# Reading the interface of a minibinder against a Campylobacter excinuclease ATPase subunit

The binder covers a patch of beta strands, together with neighbouring loops and one side of a helix, on an excinuclease ATPase subunit from Campylobacter. The target sequence may represent just one domain.

Target: MKKILVLLALIAAVSNAEEFFELSIDEALKSPLASEYILPDVKVEFGNGYKGDIITNAVASRKERGDVGAKKQKCEKAFLDAVNAFQRRVKKEHGSKVVNLVSFLYGKEFSSKTHYQCLYTNKFTVRLKGDIAR

Starting binder, 90 residues with three helices: NNLSKRELRRIYRRFRRETMRRVKELLRMLRTQEMSEERRQEIIMETAILLQRLNAAENFMIEHVGSDAGDDLDGGPDINDLMYMFRQLA

This is the structural model for those sequences.
């Protein structure tokens, strides 16, 4: 009885309610924050479909503190920060662009040309998976 | 003595890598191995404690260092993935 209660308390302590958001890529790219993150000289192609040469692939997570009333802005910041990480990798690898950029929460691909996923638990998470094209 | 953001990132990344490796092994044991109920409960307890430490360290890094503190383009698993797997197995 006591041992079971301790285990349940420990499981509850690492369990959080989950909230998923599907948010517009275009809105994020047009947001006031975009100028701080997006490198205008590095092209980014969202969604699967690119068939050319790939230098490497990568996964990036960006997290923002939990806050009431700021959910969309927190997700947009995390998304733009993650996209910036891929753009910086293009420059490092001397690649041409970011391609096949998809959401990758819980190890599951969400391929969209128009939307990305954001997860809220006790903090906001955007996780992207993508390729650096030659 | 204030540690730089660079030093904090280095310490955190080592801690995260080692702790996530242990959590992944514990979750694999829960998924695949036959064991006594007593042993199973020990593994659940250790896993939950390690996940709590990972979450606390991540929150500290986000607050004091920045949103990219523990993850890079060559990065390892995300803590959310491990917490989800734990909820399914425990």
């Amino acid at each position: 009885m006591k041992k079971i209660l301790v285990l349940l308390a420990l499981i509850a302590a690492v369990s959080n309610a989950e909230e998923f958001f599907e948010l517009s890529i275009d809105e994020a790219l047009k947001s006031p924050l975009a100028s701080e993150y997006i490198l205008p000289d590095v092209k980014v192609e969202f969604g699967n479909g690119y068939k050319g040469d790939i230098i490497t692939n990568a996964v990036a997570s960006r997290k923002e503190r939990g806050d009431v009333g700021a959910k969309k802005q927190k997700c947009e910041k995390a998304f733009l920060d993650a996209v910036n990480a891929f753009q910086r990798r293009v420059k490092k690898e001397h690649g041409s662009k970011v391609v096949n950029l998809v959401s990758f929460l819980y190890g599951k691909e969400f391929s969209s040309k128009t939307h990305y996923q954001c997860l809220y638990t006790n903090k906001f998470t955007v996780r992207l998976k993508g390729d650096i094209a030659r | 003595n204030n540690l730089s953001k660079r030093e904090l990132r280095r310490i955190y990344r080592r801690f995260r890598r080692e702790t996530m490796r242990r959590v992944k092994e514990l979750l694999r044991m829960l998924r695949t191995q036959e064991m006594s109920e007593e042993r199973r409960q020990e593994i659940i307890m250790e896993t939950a404690i390690l996940l709590q430490r990972l979450n606390a360290a991540e929150n500290f890094m986000i607050e004091h260092v920045g949103s990219d503190a523990g993850d890079d383009l060559d990065g390892g698993p995300d803590i959310n993935d491990l917490m989800y797997m734990f909820r399914q197995l425990a």

Every structure and binding outcome here is computed, not measured. Each variant is made from, and compared with, the best design so far, called the working design. All substitutions are in the binder, and their contact partners belong to the target.

## Variant 1

Glu38Gln/Asp74Tyr/Asp78Tyr removes acidic side chains. Glu38 grazes target Lys3, Asp74 has no regular partner, and Asp78, in the loop before helix 3, forms a salt bridge with target Lys63 and lies against Arg127.

Predicted binding weakens sharply, and the binder has no reliable placement. Losing Asp78's charge between basic residues is a plausible cause.

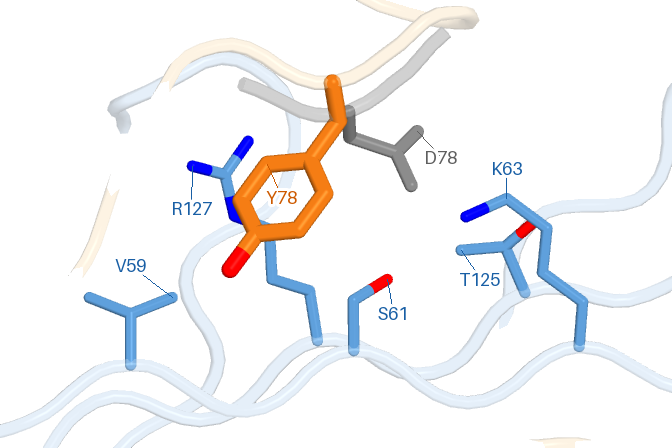
Asp78Tyr near target Lys63 and Arg127, with the old side chain gray, the new one orange and target residues blue. Throughout, dashed lines are the polar contacts of just the one model drawn; the text follows the consensus of the predictions, so the two can differ.

## Variant 2

Glu58Tyr/Asn59Tyr/Gly75Trp introduces aromatic rings. On helix 2, Glu58 bridges target Lys63 and Lys123, and Asn59 hydrogen-bonds to Lys123. Gly75 brushes target Val59.

The variant comes out far behind in the prediction, with no trustworthy arrangement. Rings probably cannot replace the charge pairing at these lysines.

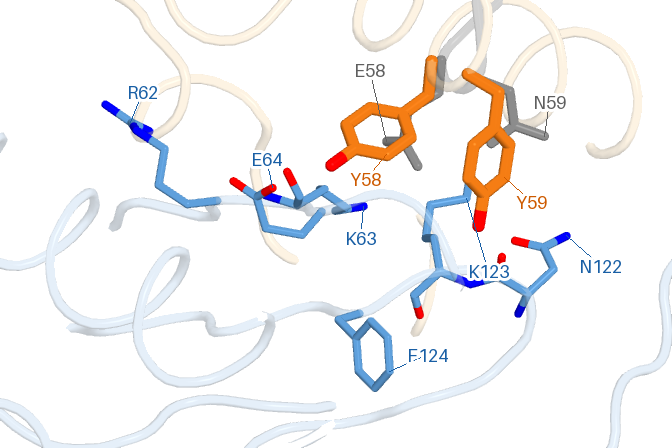
Glu58Tyr/Asn59Tyr, laid onto the earlier pose, near target Lys63 and Lys123.

## Variant 3

Asn59Trp/Asp71Gly/Asp78Tyr alters the partners of target Lys123, the Ser61 backbone and Lys63, respectively.

The predicted effect is strongly negative, again leaving the pose uncertain. Asp78Tyr recurs as a suspect, although any of these polar losses could contribute.

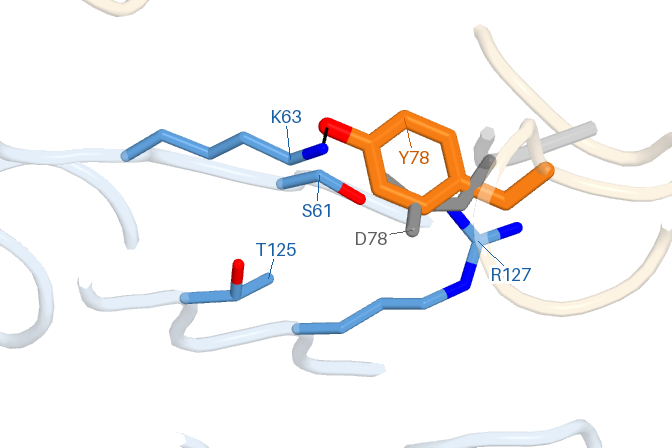
Asp78Tyr near target Ser61, Lys63 and Arg127.

## Variant 4

In Asn59Arg/Leu73Tyr/Asn80Gln/Ala90Asp, Asn59 is the partner of target Lys123. Leu73 sits among target Ala58, Ala60, Ala85 and Arg89, its backbone paired with Val59. Asn80 meets target Tyr106, Leu119 and Thr125, and Ala90 touches Ile11.

The modelled interface deteriorates. Gln80 keeps a hydrogen bond to Thr125, but Arg59 only skims target Asn122, Asp90 is unengaged, and Tyr73 leaves the pocket. Tyrosine may fit poorly there, and arginine brings positive charge to an already basic patch.

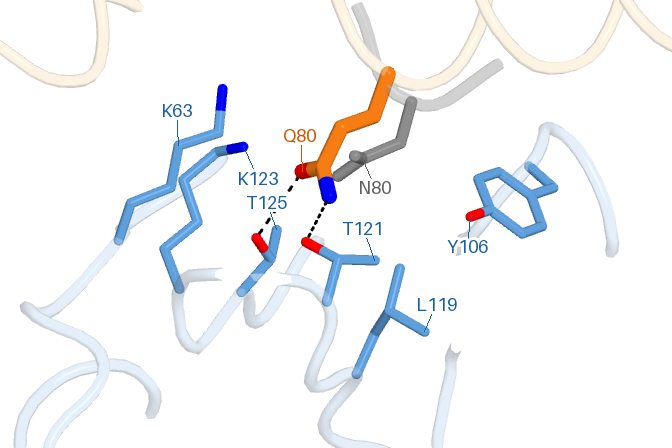
Asn80Gln near target Thr121, Lys123 and Thr125.

## Variant 5

Gln41Pro/Ile44Val/Asp78Phe/Arg87Glu changes Gln41 and Ile44, which both rest on target Leu7, along with the salt-bridge partners of target Lys63 (Asp78) and Glu18 (Arg87).

This is predicted to weaken binding greatly, and no dependable complex emerges. Proline may disturb helix 2, while the substitutions at 78 and 87 remove charge complementarity.

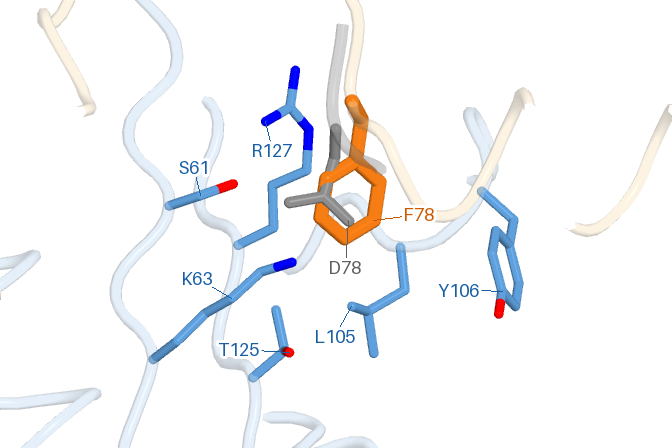
Asp78Phe near target Lys63, Tyr106 and Arg127.

## Variant 6

Asn59Asp/Leu73Met/Gly75Val revisits the hydrogen bond to target Lys123, the pocket beside target Ala85, and the glycine that brushes target Val59.

The variant comes out ahead in the prediction and becomes the working design. Asp59 forms salt bridges with target Arg65 and Lys123. Met73 keeps the backbone pairing and reaches target Phe86, while Val75 settles against Val59. Asp78 switches its salt bridge from Lys63 to Arg127. Added negative charge and better hydrophobic filling may both help, but their shares cannot be separated.

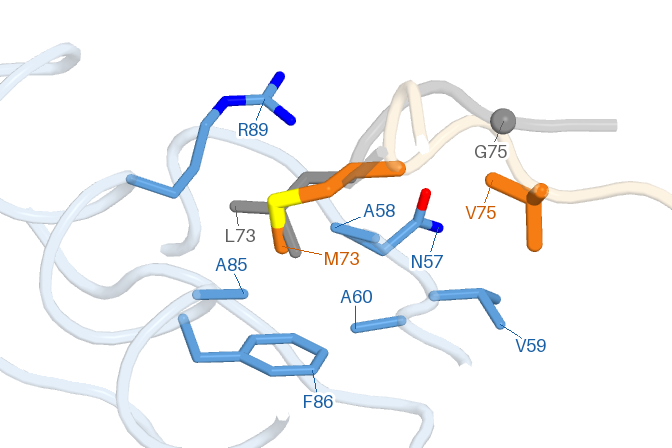
Leu73Met/Gly75Val near target Val59, Ala85, Phe86 and Arg89.

## Variant 7

Arg16Glu/Met45Ala/Glu63Asp/Phe86His spans all three helices. Arg16 has no partner, and Glu63 just reaches target Arg65. Met45 touches target Leu10, and Phe86 touches Ile11 and Val14, all near the target's N terminus.

The modelled interface improves, and these substitutions join the working design. Asp63 forms a salt bridge with Arg65, and Tyr84 gains a hydrogen bond to target Lys108. Glu16, Ala45 and His86 make no lasting contacts, and Gln41 and Ile44 release the N-terminal segment. That hydrophobic contact therefore seems dispensable.

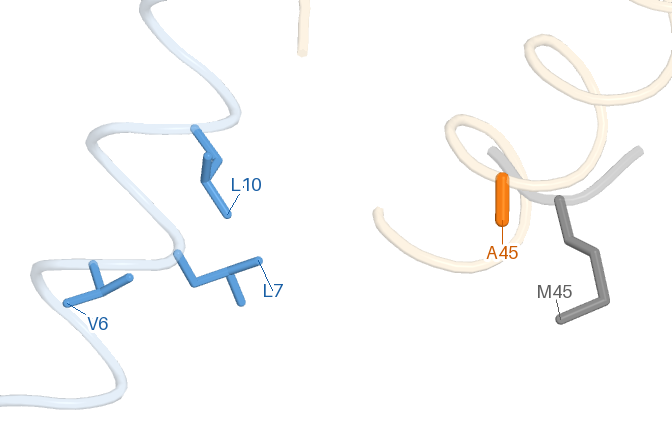
Met45Ala near target Val6, Leu7 and Leu10.

## Variant 8

Asn55Tyr/Asn80Leu/Asp81Tyr/Tyr84Ile mainly changes helix 3, where Asn80, Asp81 and Tyr84 surround target Tyr106. Asn80 also hydrogen-bonds to target Thr125, Asp81 to the Tyr106 and Gly107 backbone, and Tyr84 to Lys108. Asp81 pairs with target Arg127, and Asn55 with Lys123.

The predicted effect is heavily negative. The binder shifts, and although Tyr55 finds extra hydrogen bonds, the new helix 3 residues keep only packing contacts. Covering Tyr106 apparently does not compensate for losing the polar network around it.

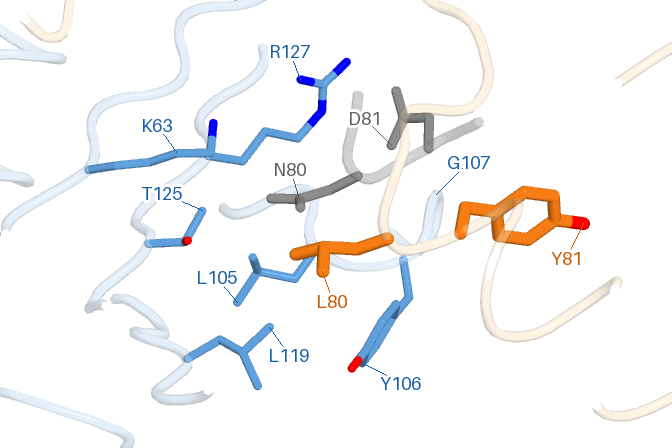
Asn80Leu/Asp81Tyr near target Tyr106, Thr125 and Arg127.

## Variant 9

Glu58Asp/Ala69Leu/Asp81Gln/Arg87His changes the salt-bridge partners of target Lys63 and Lys123 (Glu58), Arg127 (Asp81) and Glu18 (Arg87), plus the unengaged Ala69.

Predicted binding weakens substantially. Asp58 retains only Lys63, perhaps because it is shorter. Gln81 loses its salt bridge and backbone hydrogen bonds, His87 moves to target Asn16, and Leu69 finds nothing. Even conservative changes seem able to undo these pairings.

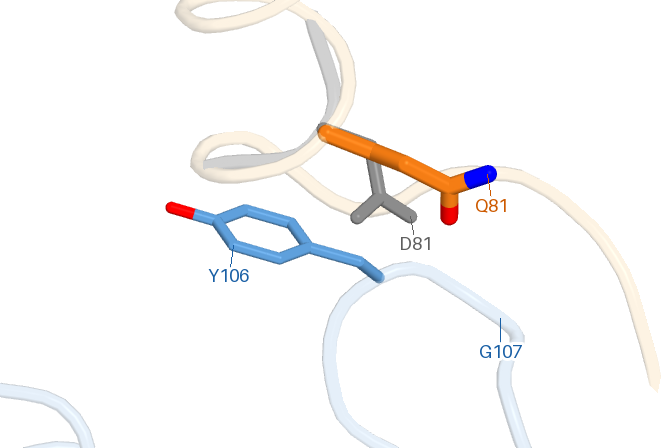
Asp81Gln near target Tyr106 and Gly107, with the old binder laid onto the new pose.

## Variant 10

Leu3Phe/Arg28Asp/Gln41Leu alters residues with no consistent target contact.

The prediction is essentially unchanged, so the working design stays. Leu41 now touches target Leu7, and Glu38 pairs with Lys3, again suggesting that the N-terminal segment offers little.

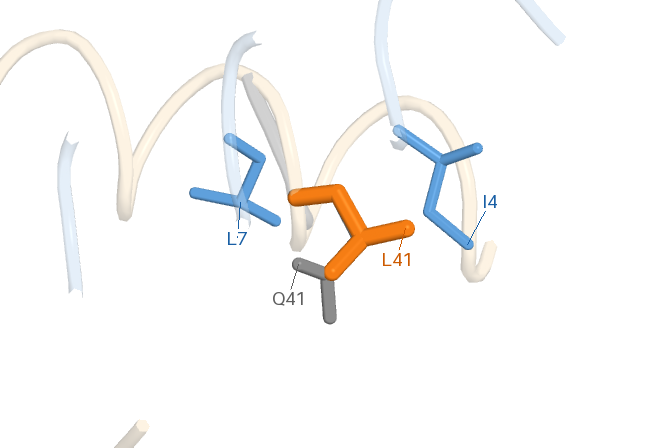
Gln41Leu near target Ile4 and Leu7, with the old binder laid onto the new pose.

## Variant 11

In Asp63Ser/Asp74Glu/Asp78Gln/Tyr84Phe, Asp63 pairs with target Arg65, Asp74 grazes Val59, Asp78 holds Ser61 and Arg127, and Tyr84 meets Tyr106 and Lys108.

The modelled interface deteriorates badly. The binder adopts a different pose, with Gln78 disengaged and Phe84 against target Ile54 to Asn57. The lost salt bridges may have helped set its orientation.

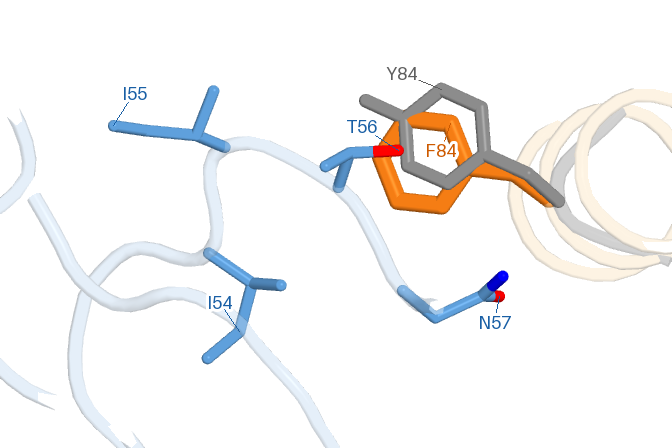
Tyr84Phe near target Ile54 to Asn57, with the old binder laid onto the new pose.

## Variant 12

Asp59Trp/Ile62Glu/Gly76Trp changes Asp59 and Ile62, which both contact target Arg65 and Lys123, and Gly76, whose backbone hydrogen-bonds to Arg127.

This variant falls far behind in the prediction. Glu62 gains salt bridges to Arg65 and Lys123, but Trp59 merely leans on them and Trp76 loses the backbone bond. The pose shifts, possibly to accommodate the rings, loosening the contacts of Asn55 and Glu58.

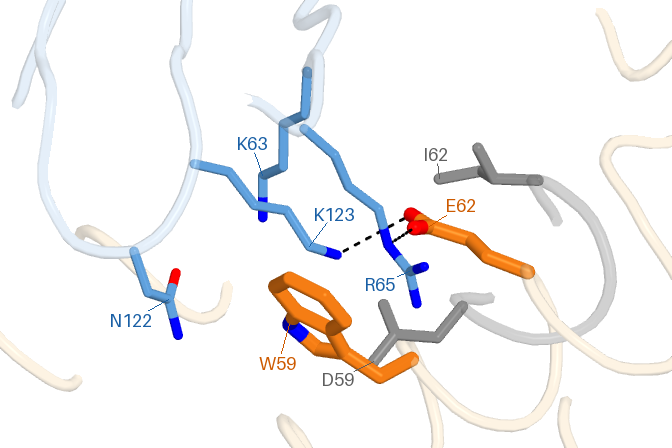
Asp59Trp/Ile62Glu near target Arg65, Asn122 and Lys123.

## Variant 13

Asn55Glu/Met73Ala/Tyr84Arg changes a hydrogen-bond partner of target Lys123, the methionine in the pocket, and the ring against target Tyr106 and Lys108.

A large weakening of binding is predicted. Glu55 turns to target Asn122 and Arg84 to Glu18, while Ala73 only skims the strand. Alanine is probably too small to fill the pocket and secure the backbone pairing.

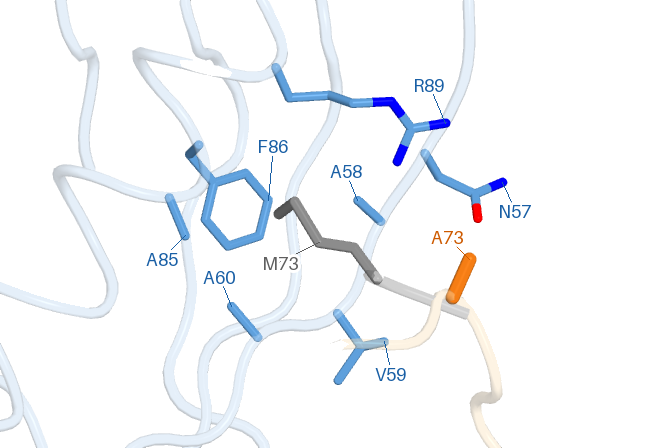
Met73Ala near target Val59, Ala85, Phe86 and Arg89.

## Variant 14

In Ile62Leu/Val75Ile/Asp78Lys, Ile62 rests on target Arg65 and Lys123, Val75 covers Asn57 to Val59, and Asp78 holds Ser61 and Arg127.

The predicted effect is strongly negative. Leu62 keeps its neighbours, but Ile75 and Lys78 largely disengage, and Met73 loses its backbone pairing. Repulsion between Lys78 and Arg127 may displace the loop.

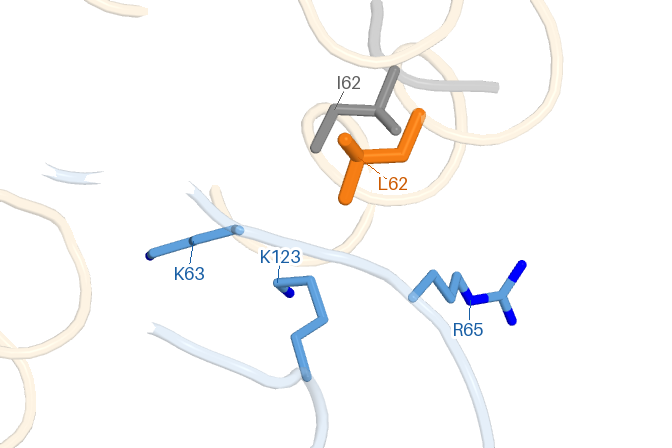
Ile62Leu near target Lys63, Arg65 and Lys123.

## Variant 15

Asp63Glu/Asn80Asp/Tyr84Phe makes small changes to the partners of target Arg65, Thr125 and Lys108, respectively.

The variant comes out behind in the prediction. Glu63 keeps its salt bridge, Asp80 trades Thr125 for target Lys63, and Phe84 retains Tyr106 but loses Lys108. The missing hydrogen bonds may outweigh the added charge pair.

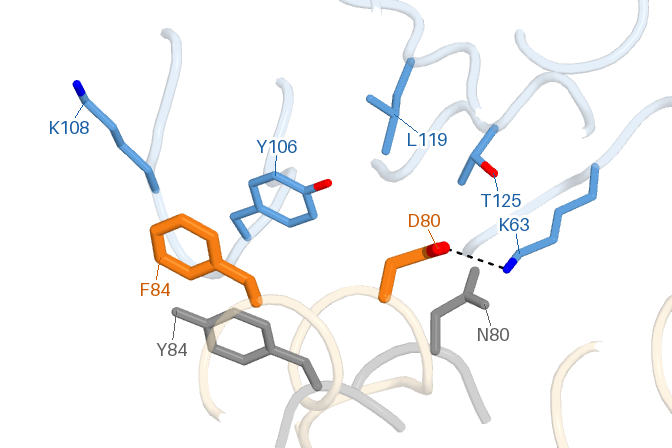
Asn80Asp/Tyr84Phe near target Lys63, Tyr106, Lys108 and Thr125.

## Variant 16

Ile62Arg/Asp74Glu/Arg87Tyr changes the isoleucine against target Arg65 and Lys123, an aspartate grazing Val59, and the partner of target Glu18.

The modelled interface deteriorates sharply. Glu74 remains peripheral and Tyr87 loses Glu18. Arg62 pairs with target Glu64 but approaches Lys77, and neighbouring helix 2 contacts disappear, suggesting that positive charge is unwelcome here.

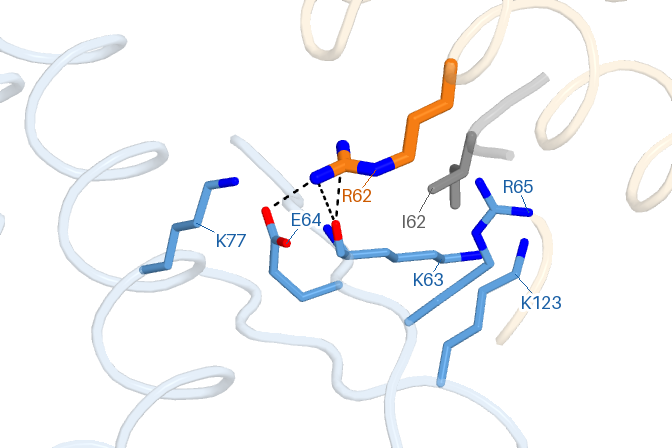
Ile62Arg near target Glu64, Arg65 and Lys77.

## Variant 17

Met29Glu/Ile44Val/Ala69Pro changes positions that make no sustained contact with the target.

The predicted effect is about neutral, and the working design is retained. Pro69 gains a backbone hydrogen bond to target Arg88, while Glu29 and Val44 stay unengaged. These positions appear tolerant.

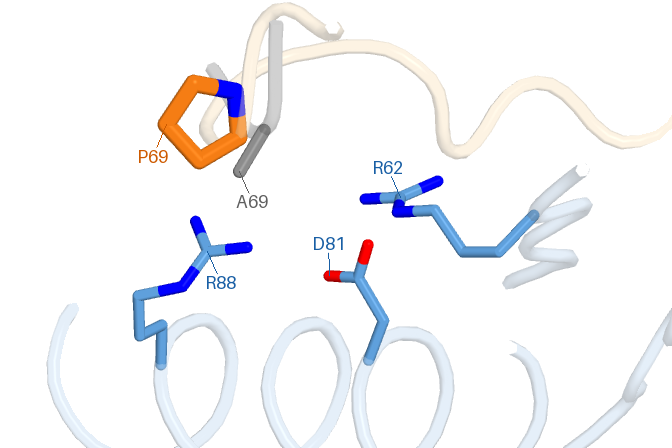
Ala69Pro near target Arg62, Asp81 and Arg88.

## Variant 18

In Gln52Ala/Asn55Asp/Asp63Glu/Val75Gly, Gln52 is unengaged, Asn55 contacts target Lys123, Asp63 pairs with Arg65, and Val75 covers Asn57 to Val59.

These substitutions are predicted to weaken binding. Asp55 gains a salt bridge to Lys123 and Glu63 keeps its own, but Gly75 leaves the strand mostly uncovered. That lost packing may be responsible, or Glu63 may crowd Asp59, which loses packing against Arg65 as it does in variant 15.

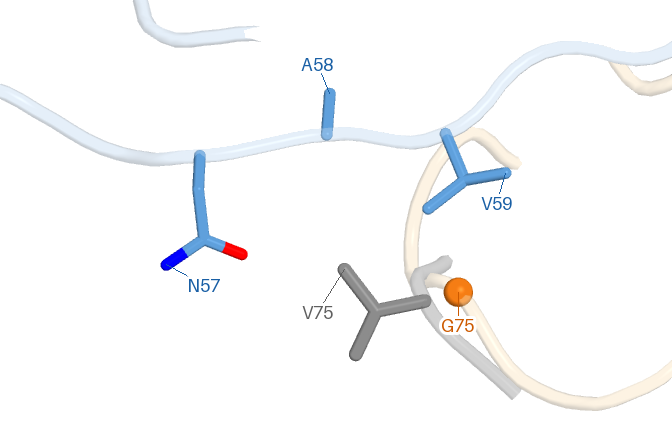
Val75Gly near target Asn57, Ala58 and Val59.

## Variant 19

Glu58Lys/Met73Gln/Asn80Phe/Arg87Tyr alters the partner of target Lys63 and Lys123, the pocket residue, and the partners of target Thr125 and Glu18.

The variant lands far behind in the prediction, without a credible pose. Charge reversal beside the lysines and a polar group in the pocket are likely liabilities.

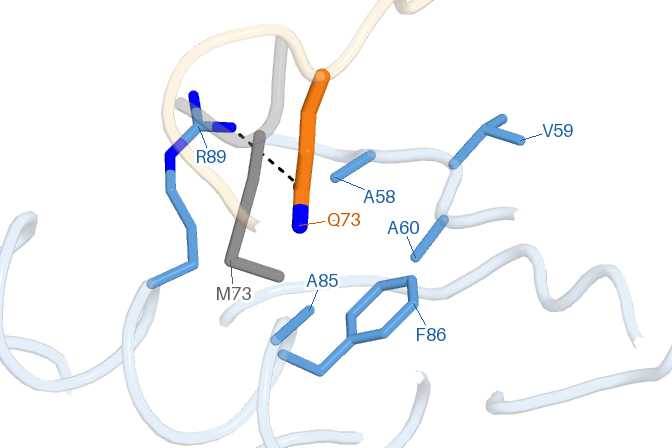
Met73Gln near target Ala58, Ala85, Phe86 and Arg89.

## What the target asks of a binder

The best design is variant 7, which also carries the substitutions of variant 6. It comes out far ahead of the start in the prediction, and its interface is modelled with confidence.

Final binder: NNLSKRELRRIYRRFERETMRRVKELLRMLRTQEMSEERRQEIIAETAILLQRLNAAEDFMIDHVGSDAGDDMDVGPDINDLMYMHRQLA

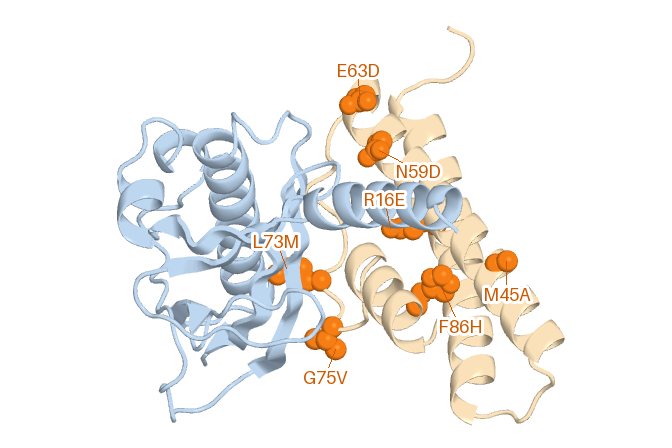
The final complex, with the target pale blue, the binder pale orange and side chains that differ from the start as orange spheres.

Because substitutions come in groups, preferences at single positions remain inferences. On helix 2, the predictions favor acidic Glu58, Asp59 and Asp63 facing target Lys63, Arg65 and Lys123, supported by polar Asn55 and hydrophobic Ile62. In the loop, they favor flexible, nonpolar Met73 in the pocket by target Ala85 and Phe86, compact Val75 on the strand, and Gly76 and Asp78 at target Arg127, with Asp71 pairing with Arg62. On helix 3, they favor Asn80, Asp81 and Tyr84 combining packing with hydrogen bonds around target Tyr106, and basic Arg87 opposite target Glu18.

The predictions argue against positive charges or bulky rings at binder positions 58, 59 and 78, against small, polar or aromatic replacements for Met73, and against trading helix 3's hydrogen bonds for packing alone. Hydrophobic contact with the target's N-terminal segment brings no evident predicted benefit.